The target is the enamine deaminase RidA: MTQTTADASTAESPHAFLNPRNWKPAKGYSNGVAASGRMLFLGGLIGWNGQQEFEAKDFTGQVEQTLKNIVEVLREGGAGPEHLVRMTWYVTDKQLYLASLRDVGAVYRKVLGKHFPAMALVQVAGLVEDEALVEIEATAVVPE

The starting design is a 64-residue minibinder: SIMELKRNYVFYYAMMDEEEIEAFEEIAEEAEEMLEDGEDFDTVKAEFDRRVEEMEERFPDNYR

Modelled complex:
């Protein structure tokens, strides 16, 4: 079985990032990720604290708490943000997200650093918790 | 709309430092003015994307 030389030449990650070279570059996310190892499947997490109370009422504050909750769950599995392979963002108001791009970018970088897994963001008609503005479902892989 | 222009840049702000964010926002404001003036969307999009690429050349360490 022949390994591609691309894995050795990239040297930055145990994950392979799958972005067709002839496409316009994906910016701030990856179109796909290939990974091997122990898989961590996180549930959909929302922006409440460990006592299930919403301290932040605004969109960006809830994003920050949600990302922090993801990091806490990753830690329970022996992982960090660098192990993320996928996140799906469910938002209740796409326009609220688009109006918050700069602030969300700042909290993203603060909490996760420059790790950009495969991502999707979609608007949904509602989330189970009435106060939730965002829910994020994440997957990570820890190399063996 | 400006939101349509930014759809390819949805998570982009996390890659940029403050100086670059300001340059990006300036490019976005000018593109929005072109749309408000009634310029063709595809023309505005091409100019927006071109200016973003030029901006990235000024901040090469962010895109290595």
């Amino acid at each position: 079985m022949t390994q591609t030389t691309a894995d050795a030449s990239t040297a930055e990650s145990p994950h392979a990032f799958l972005n067709p070279r002839n496409w316009k570059p994906a910016k701030g996310y990856s179109n796909g990720v290939a990974a091997s190892g122990r898989m961590l499947f996180l549930g959909g997490l929302i922006g409440w604290n460990g006592q299930q109370e919403f301290e932040a009422k605004d969109f960006t504050g809830q994003v920050e708490q949600t990302l922090k909750n993801i990091v806490e769950v990753l830690r329970e599995g022996g992982a960090g943000p660098e192990h993320l392979v996928r996140m799906t963002w469910y938002v209740t108001d796409k326009q609220l997200y688009l109006a918050s791009l700069r602030d969300v970018g700042a909290v993203y970088r603060k909490v996760l650093g420059k790790h950009f897994p495969a991502m999707a963001l979609v608007q949904v008609a509602g989330l189970v918790e009435d106060e939730a503005l965002v829910e994020i479902e994440a997957t990570a892989v820890v190399p063996e | 709309s400006i939101m349509e222009l930014k759809r390819n840049y949805v998570f982009y702000y996390a890659m940029m430092d403050e100086e670059e964010i300001e340059a990006f926002e300036e490019i976005a404001e000018e593109a929005e003015e072109m749309l408000e003036d009634g310029e063709d969307f595809d023309t505005v999009k091409a100019e927006f994307d071109r200016r973003v690429e030029e901006m990235e050349e000024r901040f090469p360490d962010n895109y290595r």

The site on RidA has a largely hydrophobic floor, formed by strand residues Trp89, Met119, Ala120 and Leu121 and loop residue Phe116. On one side are helical residues including Tyr97, Leu98, Leu101, Arg102, Gly105, Tyr108 and Arg109. On the other is a loop carrying Lys24, Lys27 and Gly28. The binder has three helices and lays the loop between the first two, Tyr9 through Met16, across this site.

Every structure here, and every effect on binding, comes from computation rather than experiment. Each mutant of the binder is compared with its parent, the best design so far.

Threonine in place of Met3 is predicted to be harmless. Both side chains reach from the first helix to the target's Leu98, so the smaller one seems sufficient but adds nothing. The parent stays.

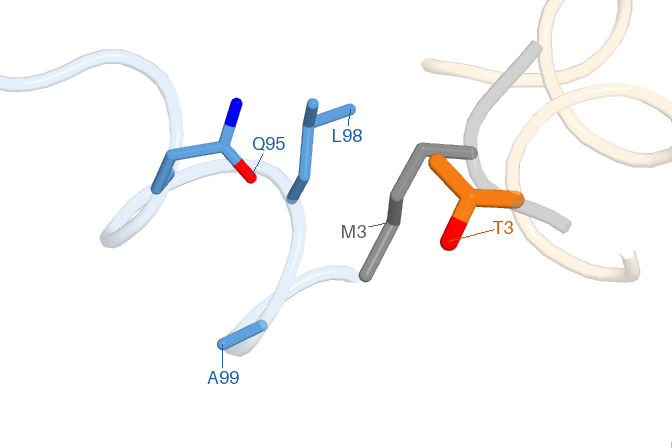
Threonine (new, orange) in place of Met3 (old, gray), with the target's Gln95, Leu98 and Ala99 in blue. In every panel, a dashed line is a polar contact in that particular model; the text goes by what most predictions agree on, which may be fewer bonds.

Proline in place of Val10 leaves the design about as likely to bind, by the model. This loop position keeps its backbone hydrogen bond to the target's Tyr97 but gives up valine's packing against that residue. The change is not adopted.

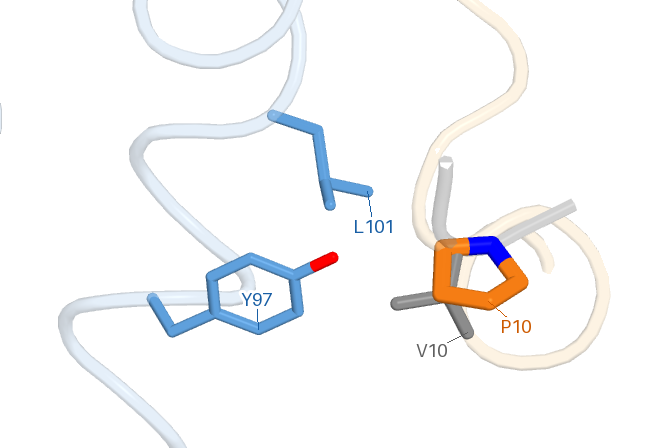
Proline in place of Val10, with the target's Tyr97 and Leu101.

Alanine in place of Arg7 is predicted to be neutral. Neither residue makes lasting contact with RidA from this spot in the first helix, which may be why removing a charge matters so little. The parent is unchanged.

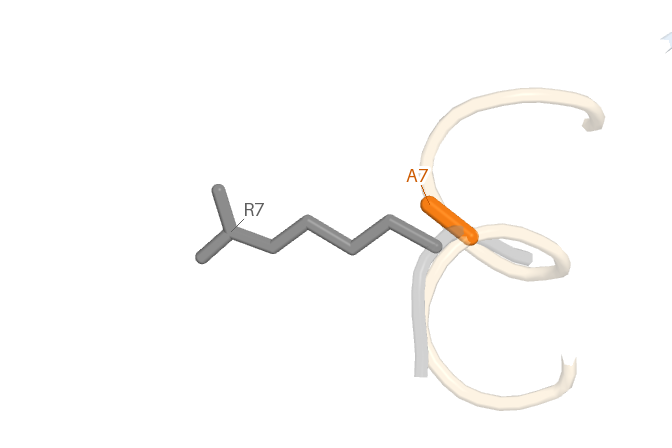
Alanine in place of Arg7, with no target residue near enough to draw.

Glutamate in place of Val52 makes no appreciable difference to predicted binding. Valine, in the third helix, only grazes the target's Lys27, whereas glutamate forms a salt bridge with it. Pairing charges costs them some hydration, which may cancel the gain. Valine stays.

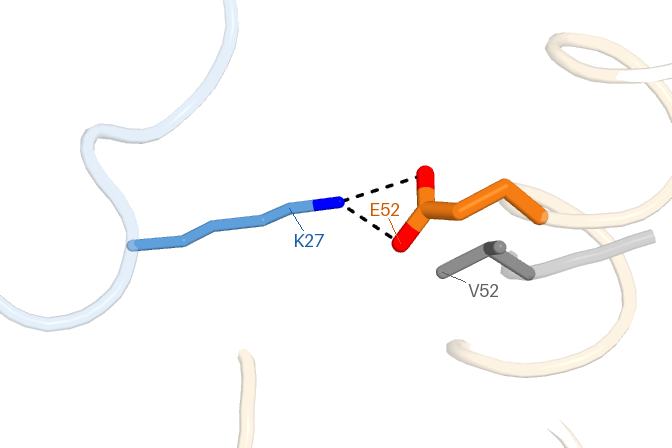
Glutamate in place of Val52, with the target's Lys27.

The next mutant has leucine in place of both Met3 and Lys6, phenylalanine in place of Ala14 and aspartate in place of Glu53. It is more likely to bind, by the model, and becomes the parent. In the binder's loop, Ala14 already rests against the target's Gly105, Tyr108 and Phe116; phenylalanine keeps these partners and extends to Trp89 and Met119. The helix changes offer little direct contact: Leu3 brushes the target's Gln95 and Leu98, Leu6 has no steady partner, and Asp53 just reaches the target's Lys24.

Elsewhere, the binder's Phe11 meets the target's Ala120, its Tyr12 forms a hydrogen bond between backbones with the target's Lys27, and its Glu25 pairs with the target's Arg102. Its Val10 loses packing against the target's Tyr97. An aromatic ring filling hydrophobic space at position 14 is a plausible reason for the gain, but the four changes arrive together and none can take the credit alone.

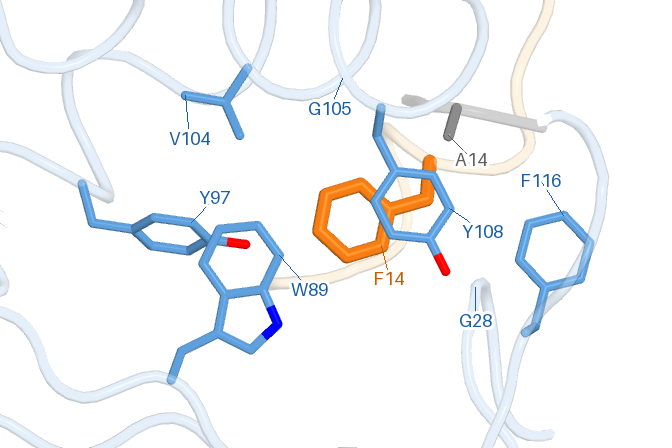
Phenylalanine in place of Ala14, with target residues including Trp89, Gly105, Tyr108 and Phe116.

Proline in place of Val10, tried on this parent, is predicted to be helpful and is carried forward. The backbone hydrogen bond to the target's Tyr97 persists. Proline restricts the backbone and may steady the loop. Earlier it cost valine's packing, but this parent has already lost that contact, which could explain the different outcome.

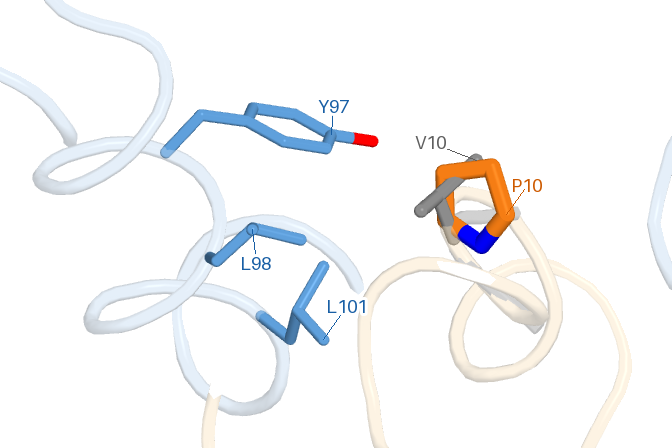
Proline in place of Val10, with the target's Tyr97, Leu98 and Leu101.

Valine in place of Met15, aspartate in place of Met16, glutamine in place of Ile21 and leucine in place of Asp53 together make a mutant far less likely to bind, by the model. Val15 retains methionine's contact with the target's Lys27 but not with Gly28 or Phe116. Leu53 cannot make the salt bridge that Asp53 now has with the target's Lys24. Asp16 leans on the target's Arg109, which Gln21 only skims.

The whole binder shifts, gaining some contacts while Tyr9's packing and Tyr12's backbone bond with the target's Lys27 disappear. The damage cannot be assigned to one change, and the parent stays.

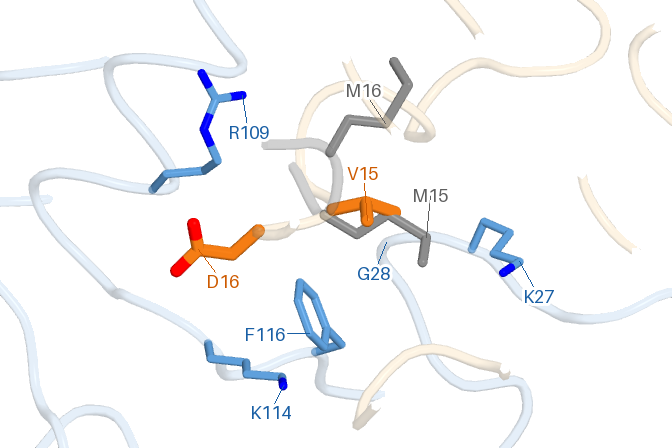
Valine in place of Met15 and aspartate in place of Met16, with target residues including Lys27, Gly28, Arg109 and Phe116.

Alanine in place of Arg7, tried again, makes the design more likely to bind, by the model, and this mutant becomes the parent. Arginine here only skirts the target's Leu98, while alanine settles against it. A small nonpolar group plausibly suits that leucine better than a long charged one. Neither touched it steadily in the starting design, so a change's value can depend on its background.

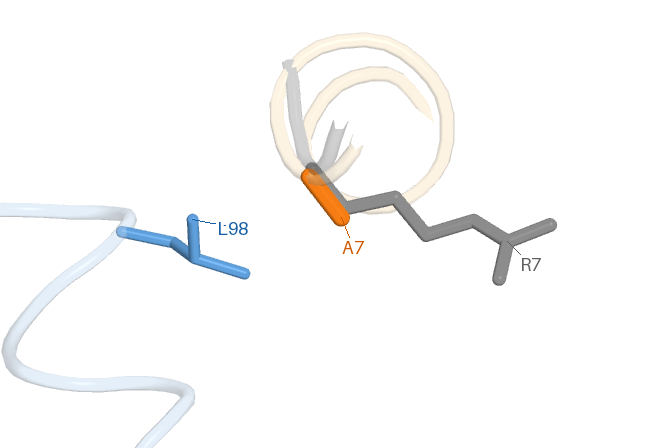
Alanine in place of Arg7, with the target's Leu98.

Tyrosine in place of Met15 is predicted to be harmful and is dropped. The ring still touches the target's Lys27 and Phe116 but misses Gly28. Despite new contacts outside this stretch, its neighbours suffer: Tyr9's packing and Tyr12's backbone bond with the target's Lys27 vanish, and Phe11 leaves the target's Ala120. A bulky, rigid ring may unseat the loop where flexible methionine fits.

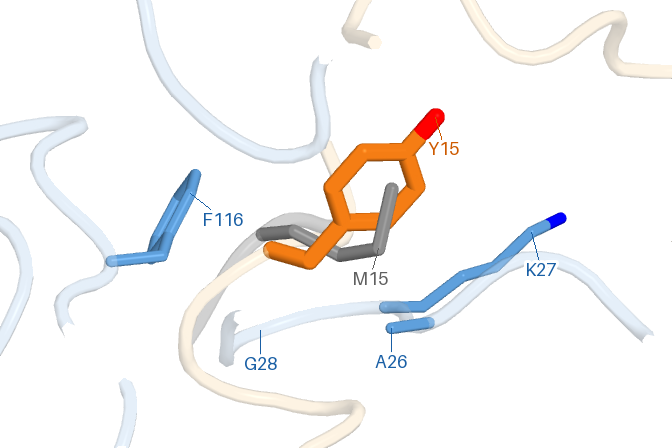
Tyrosine in place of Met15, with the target's Ala26, Lys27, Gly28 and Phe116.

With valine in place of Glu56, the design is less likely to bind, by the model, so glutamate stays. This third-helix position merely trades a glancing contact with the target's Pro25 for one with Lys27, which explains little. However, the binder's Tyr9, Phe11 and Tyr12 lose the same contacts as in the previous mutant. Valine is a poorer helix former, so the effect may be indirect.

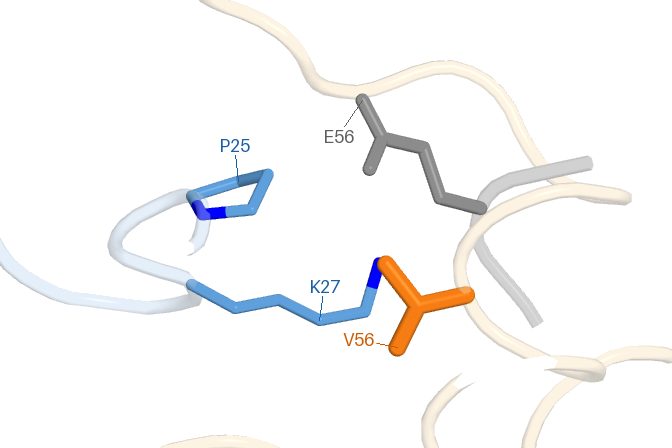
Valine in place of Glu56, with the target's Pro25 and Lys27.

Asparagine in place of Met15 is predicted to be harmless, though it does not displace the parent. It keeps contact with the target's Phe116 and replaces packing against Lys27 and Gly28 with a backbone hydrogen bond to Lys27. Tyr9's packing and Tyr12's backbone bond are lost here too, so those losses alone cannot explain the harm from tyrosine at position 15. One difference is that the smaller asparagine leaves the binder's Phe11 against the target's Ala120.

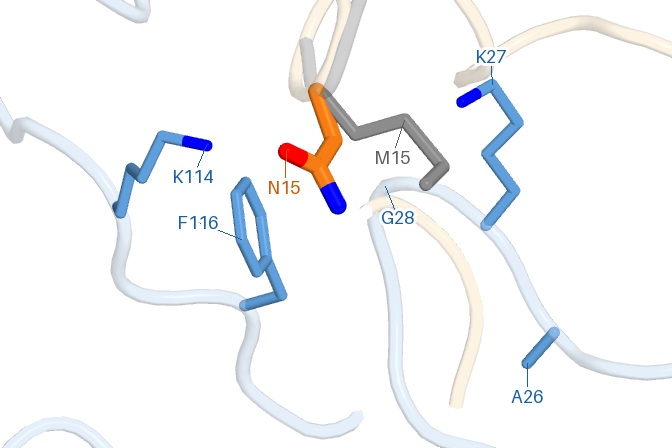
Asparagine in place of Met15, with target residues including Lys27, Gly28 and Phe116.

Alanine in place of Tyr12 is predicted to be harmful and is not kept. The backbone hydrogen bond to the target's Lys27 survives, but the packing against that lysine goes, as does the packing of the binder's Asp53 against the target's Lys24. Lysine has a long hydrocarbon stem, and covering it with a ring appears to be worthwhile here.

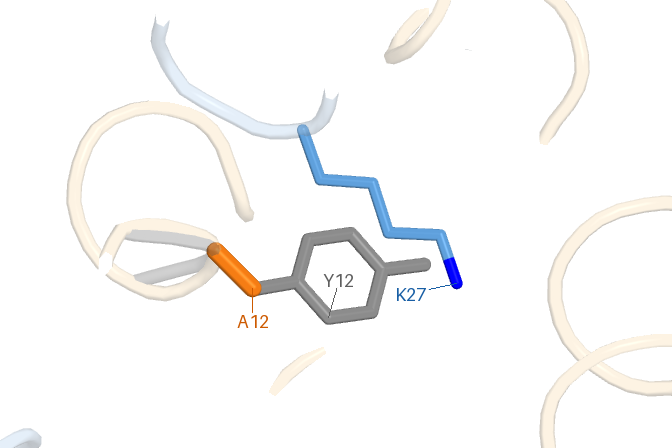
Alanine in place of Tyr12, with the target's Lys27.

Another mutant combines glutamate in place of Ala7, glycine in place of Tyr12, alanine in place of Phe14 and glutamine in place of Met15. By the model it is far less likely to bind, and it is discarded. Glu7 exchanges packing against the target's Leu98 for a salt bridge with Lys94. Gly12 hardly reaches the target's Lys27, and Ala14 gives up the target's Trp89, Val104 and Met119. New hydrogen bonds link Ala14 to the target's Arg109 and Gln15 to the target's Gly28, but these polar gains apparently cannot repay the lost packing.

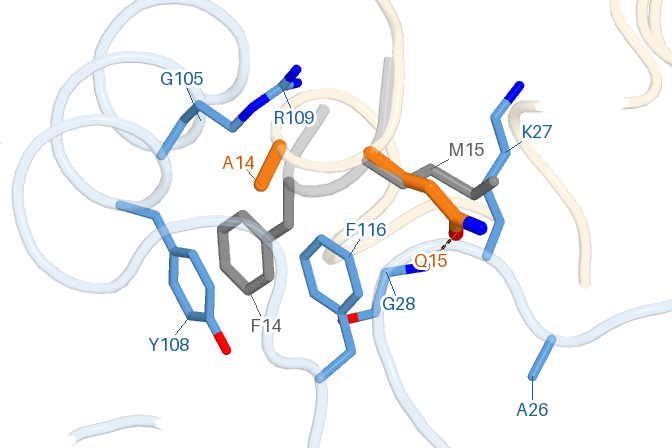
Alanine in place of Phe14 and glutamine in place of Met15, with target residues including Gly28, Tyr108, Arg109 and Phe116.

Isoleucine in place of both Ala7 and Phe11, valine in place of Tyr13 and tyrosine in place of Glu25 are together predicted to be very harmful. In the parent, which stays, Phe11 spans the target's Gly28, Tyr29, Met119, Ala120 and Leu121. Tyr13 lies on the target's Leu101 and Arg102, and Glu25 pairs with that arginine. The mutant cannot be placed reliably on RidA, so its contacts are unknown. Losing two rings and a complementary charge at once is a plausible cause.

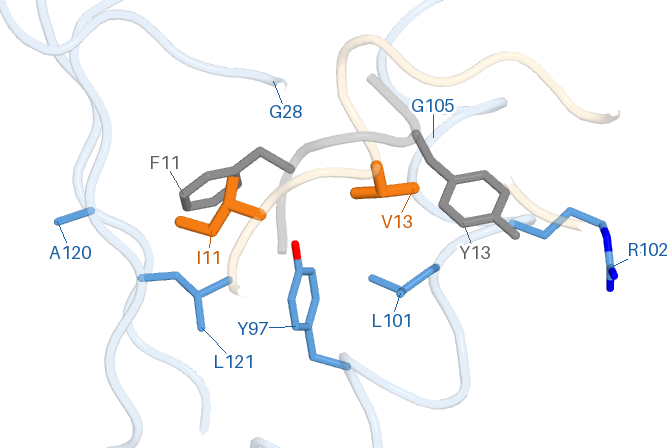
Isoleucine in place of Phe11 and valine in place of Tyr13, with target residues including Leu101, Arg102, Ala120 and Leu121.

Glutamate in place of Asp61 leaves predicted binding essentially level and is not adopted. In the binder's tail, aspartate brushes the target's Ala8 and Ser9, and glutamate only Ser9. The binder's Asn62 and Arg64 gain backbone hydrogen bonds with the target's Ser9 and Asp7, but links between probably mobile chain ends may be worth little.

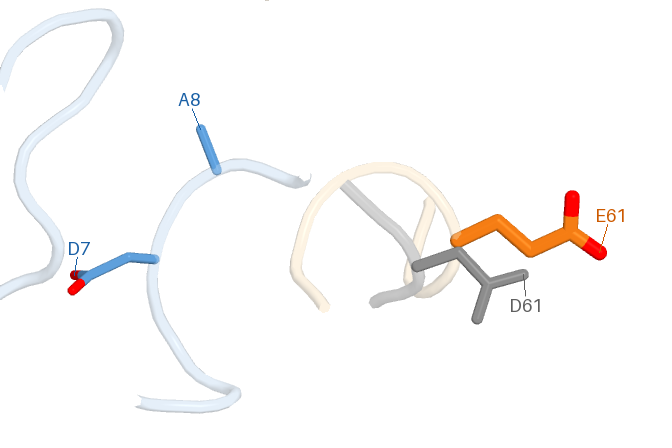
Glutamate in place of Asp61, with the target's Asp7 and Ala8.

A mutant with aspartate in place of Tyr9, serine in place of Phe11, proline in place of Glu56 and methionine in place of Tyr63 is far less likely to bind, by the model. No trustworthy arrangement of the complex emerges, and the parent stands. The changes remove Tyr9's ring from the target's Lys27 and Phe11's ring from the hydrophobic floor, while proline may break the third helix. Any of these could contribute.

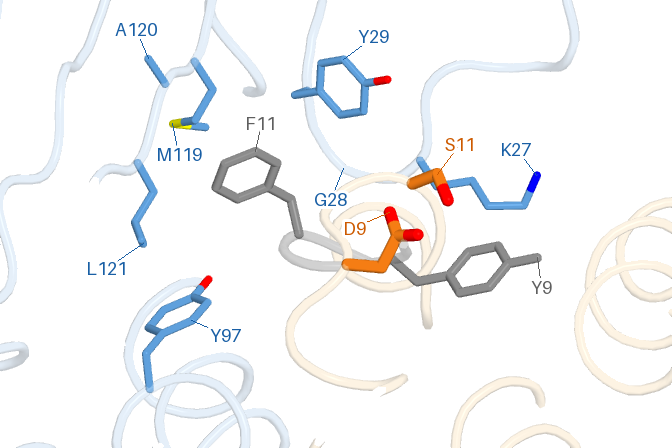
Serine in place of Phe11 and aspartate in place of Tyr9, laid onto the parent's pose, with target residues including Lys27, Tyr29, Met119 and Leu121.

Arginine in place of Lys45 is predicted to be harmless. The change preserves a positive charge in the third helix, and neither side chain engages RidA consistently. Lysine stays.

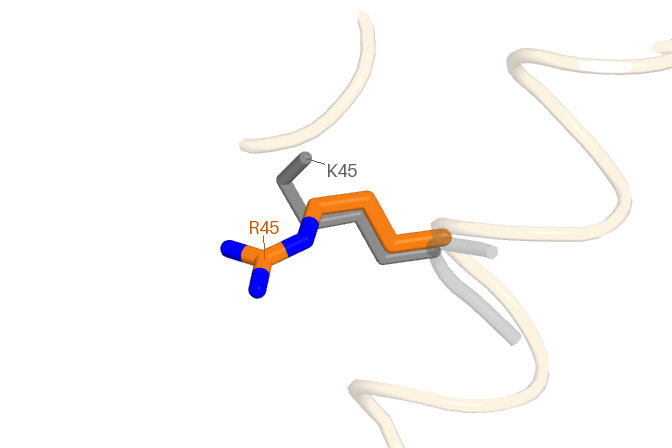
Arginine in place of Lys45, with no target residue near enough to draw.

Glutamine in place of Asn62 makes the design less likely to bind, by the model, and is set aside. The tail position loses only faint contact with the target's Ala8 and Ser9. Farther off, Tyr9's packing and Tyr12's backbone bond with the target's Lys27 go, and Phe11 parts from the target's Ala120. The local contacts do not explain why.

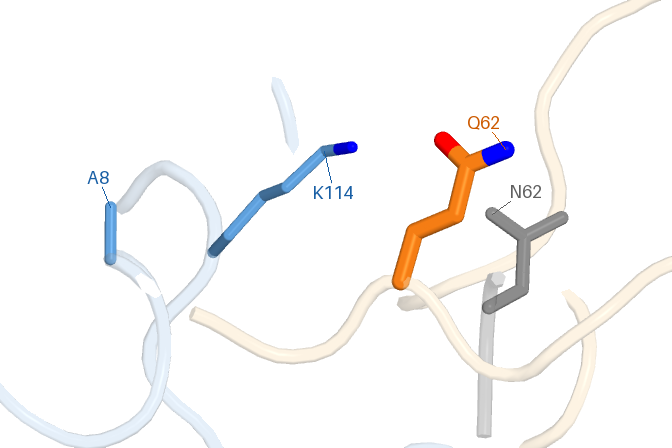
Glutamine in place of Asn62, with the target's Ala8 and Lys114.

Aspartate in place of both Ser1 and Leu3, tyrosine in place of Leu6 and glycine in place of Pro60 are together predicted to be strongly harmful, so the parent is retained. Asp3 still lies against the target's Leu98 and adds Ala99, Tyr6 keeps the target's Leu101, and Asp1 and Gly60 make little or no contact. Meanwhile the binder's Ala7, Tyr9 and Phe11 lose the target's Leu98, Lys27 and Ala120, respectively. A charge against a nonpolar patch may be costly, although no mutant isolates that change.

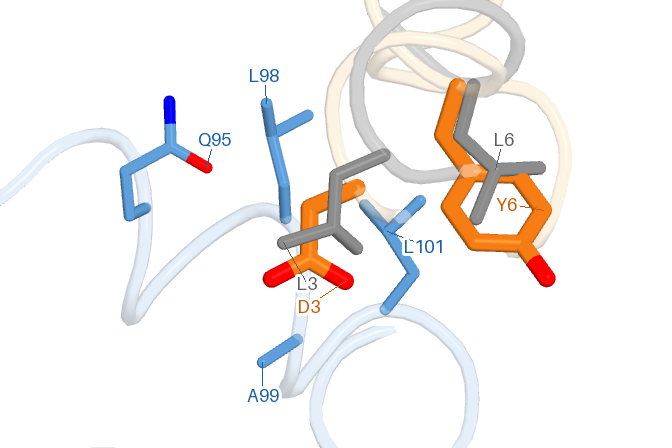
Aspartate in place of Leu3 and tyrosine in place of Leu6, with the target's Gln95, Leu98, Ala99 and Leu101.

The best design overall carries forward Leu3, Leu6, Ala7, Pro10, Phe14 and Asp53. By the model it is far more likely to bind than the starting design, and its interface is predicted with confidence.

Its sequence is: SILELLANYPFYYFMMDEEEIEAFEEIAEEAEEMLEDGEDFDTVKAEFDRRVDEMEERFPDNYR

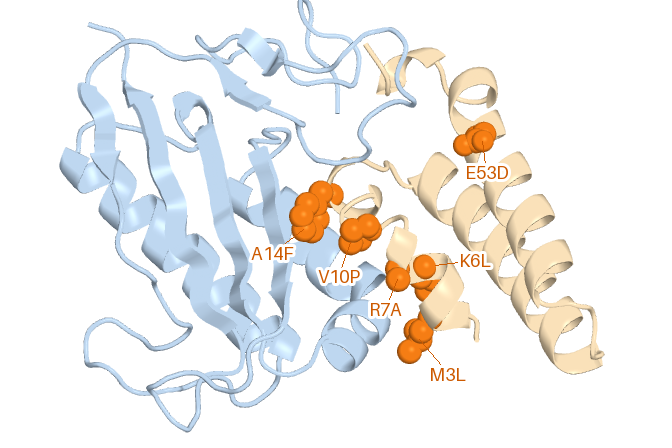
The final complex, with RidA in pale blue, the binder in pale orange and side chains that differ from the start as orange spheres.

Against RidA, the predictions favor a binder whose interface is carried by an aromatic loop. Phe11 and Phe14 cover the hydrophobic floor, Tyr13 lies on the target's Leu101 and Arg102, and Tyr9 and Tyr12 rest against the target's Lys27. Of these rings, only Tyr12 is tested alone; support for the others comes from contacts and combined changes. Proline is favored at position 10 in the improved background, and position 15 accepts methionine or asparagine better than tyrosine.

Around the loop, the predictions favor nonpolar side chains at binder positions 3, 6 and 7, facing the target's Leu98 and Leu101, with alanine preferred to arginine at 7. Acidic residues at 25 and 53 complement the target's Arg102 and Lys24, although an added salt bridge is no guarantee of a predicted gain. The predictions argue against shrinking the loop's rings, trading packing for polar contacts, and placing valine at 56 or glutamine at 62. They also suggest watching the loop even after distant changes, since every mutant seen to pull the binder's Phe11 off the target's Ala120 is less likely to bind, by the model.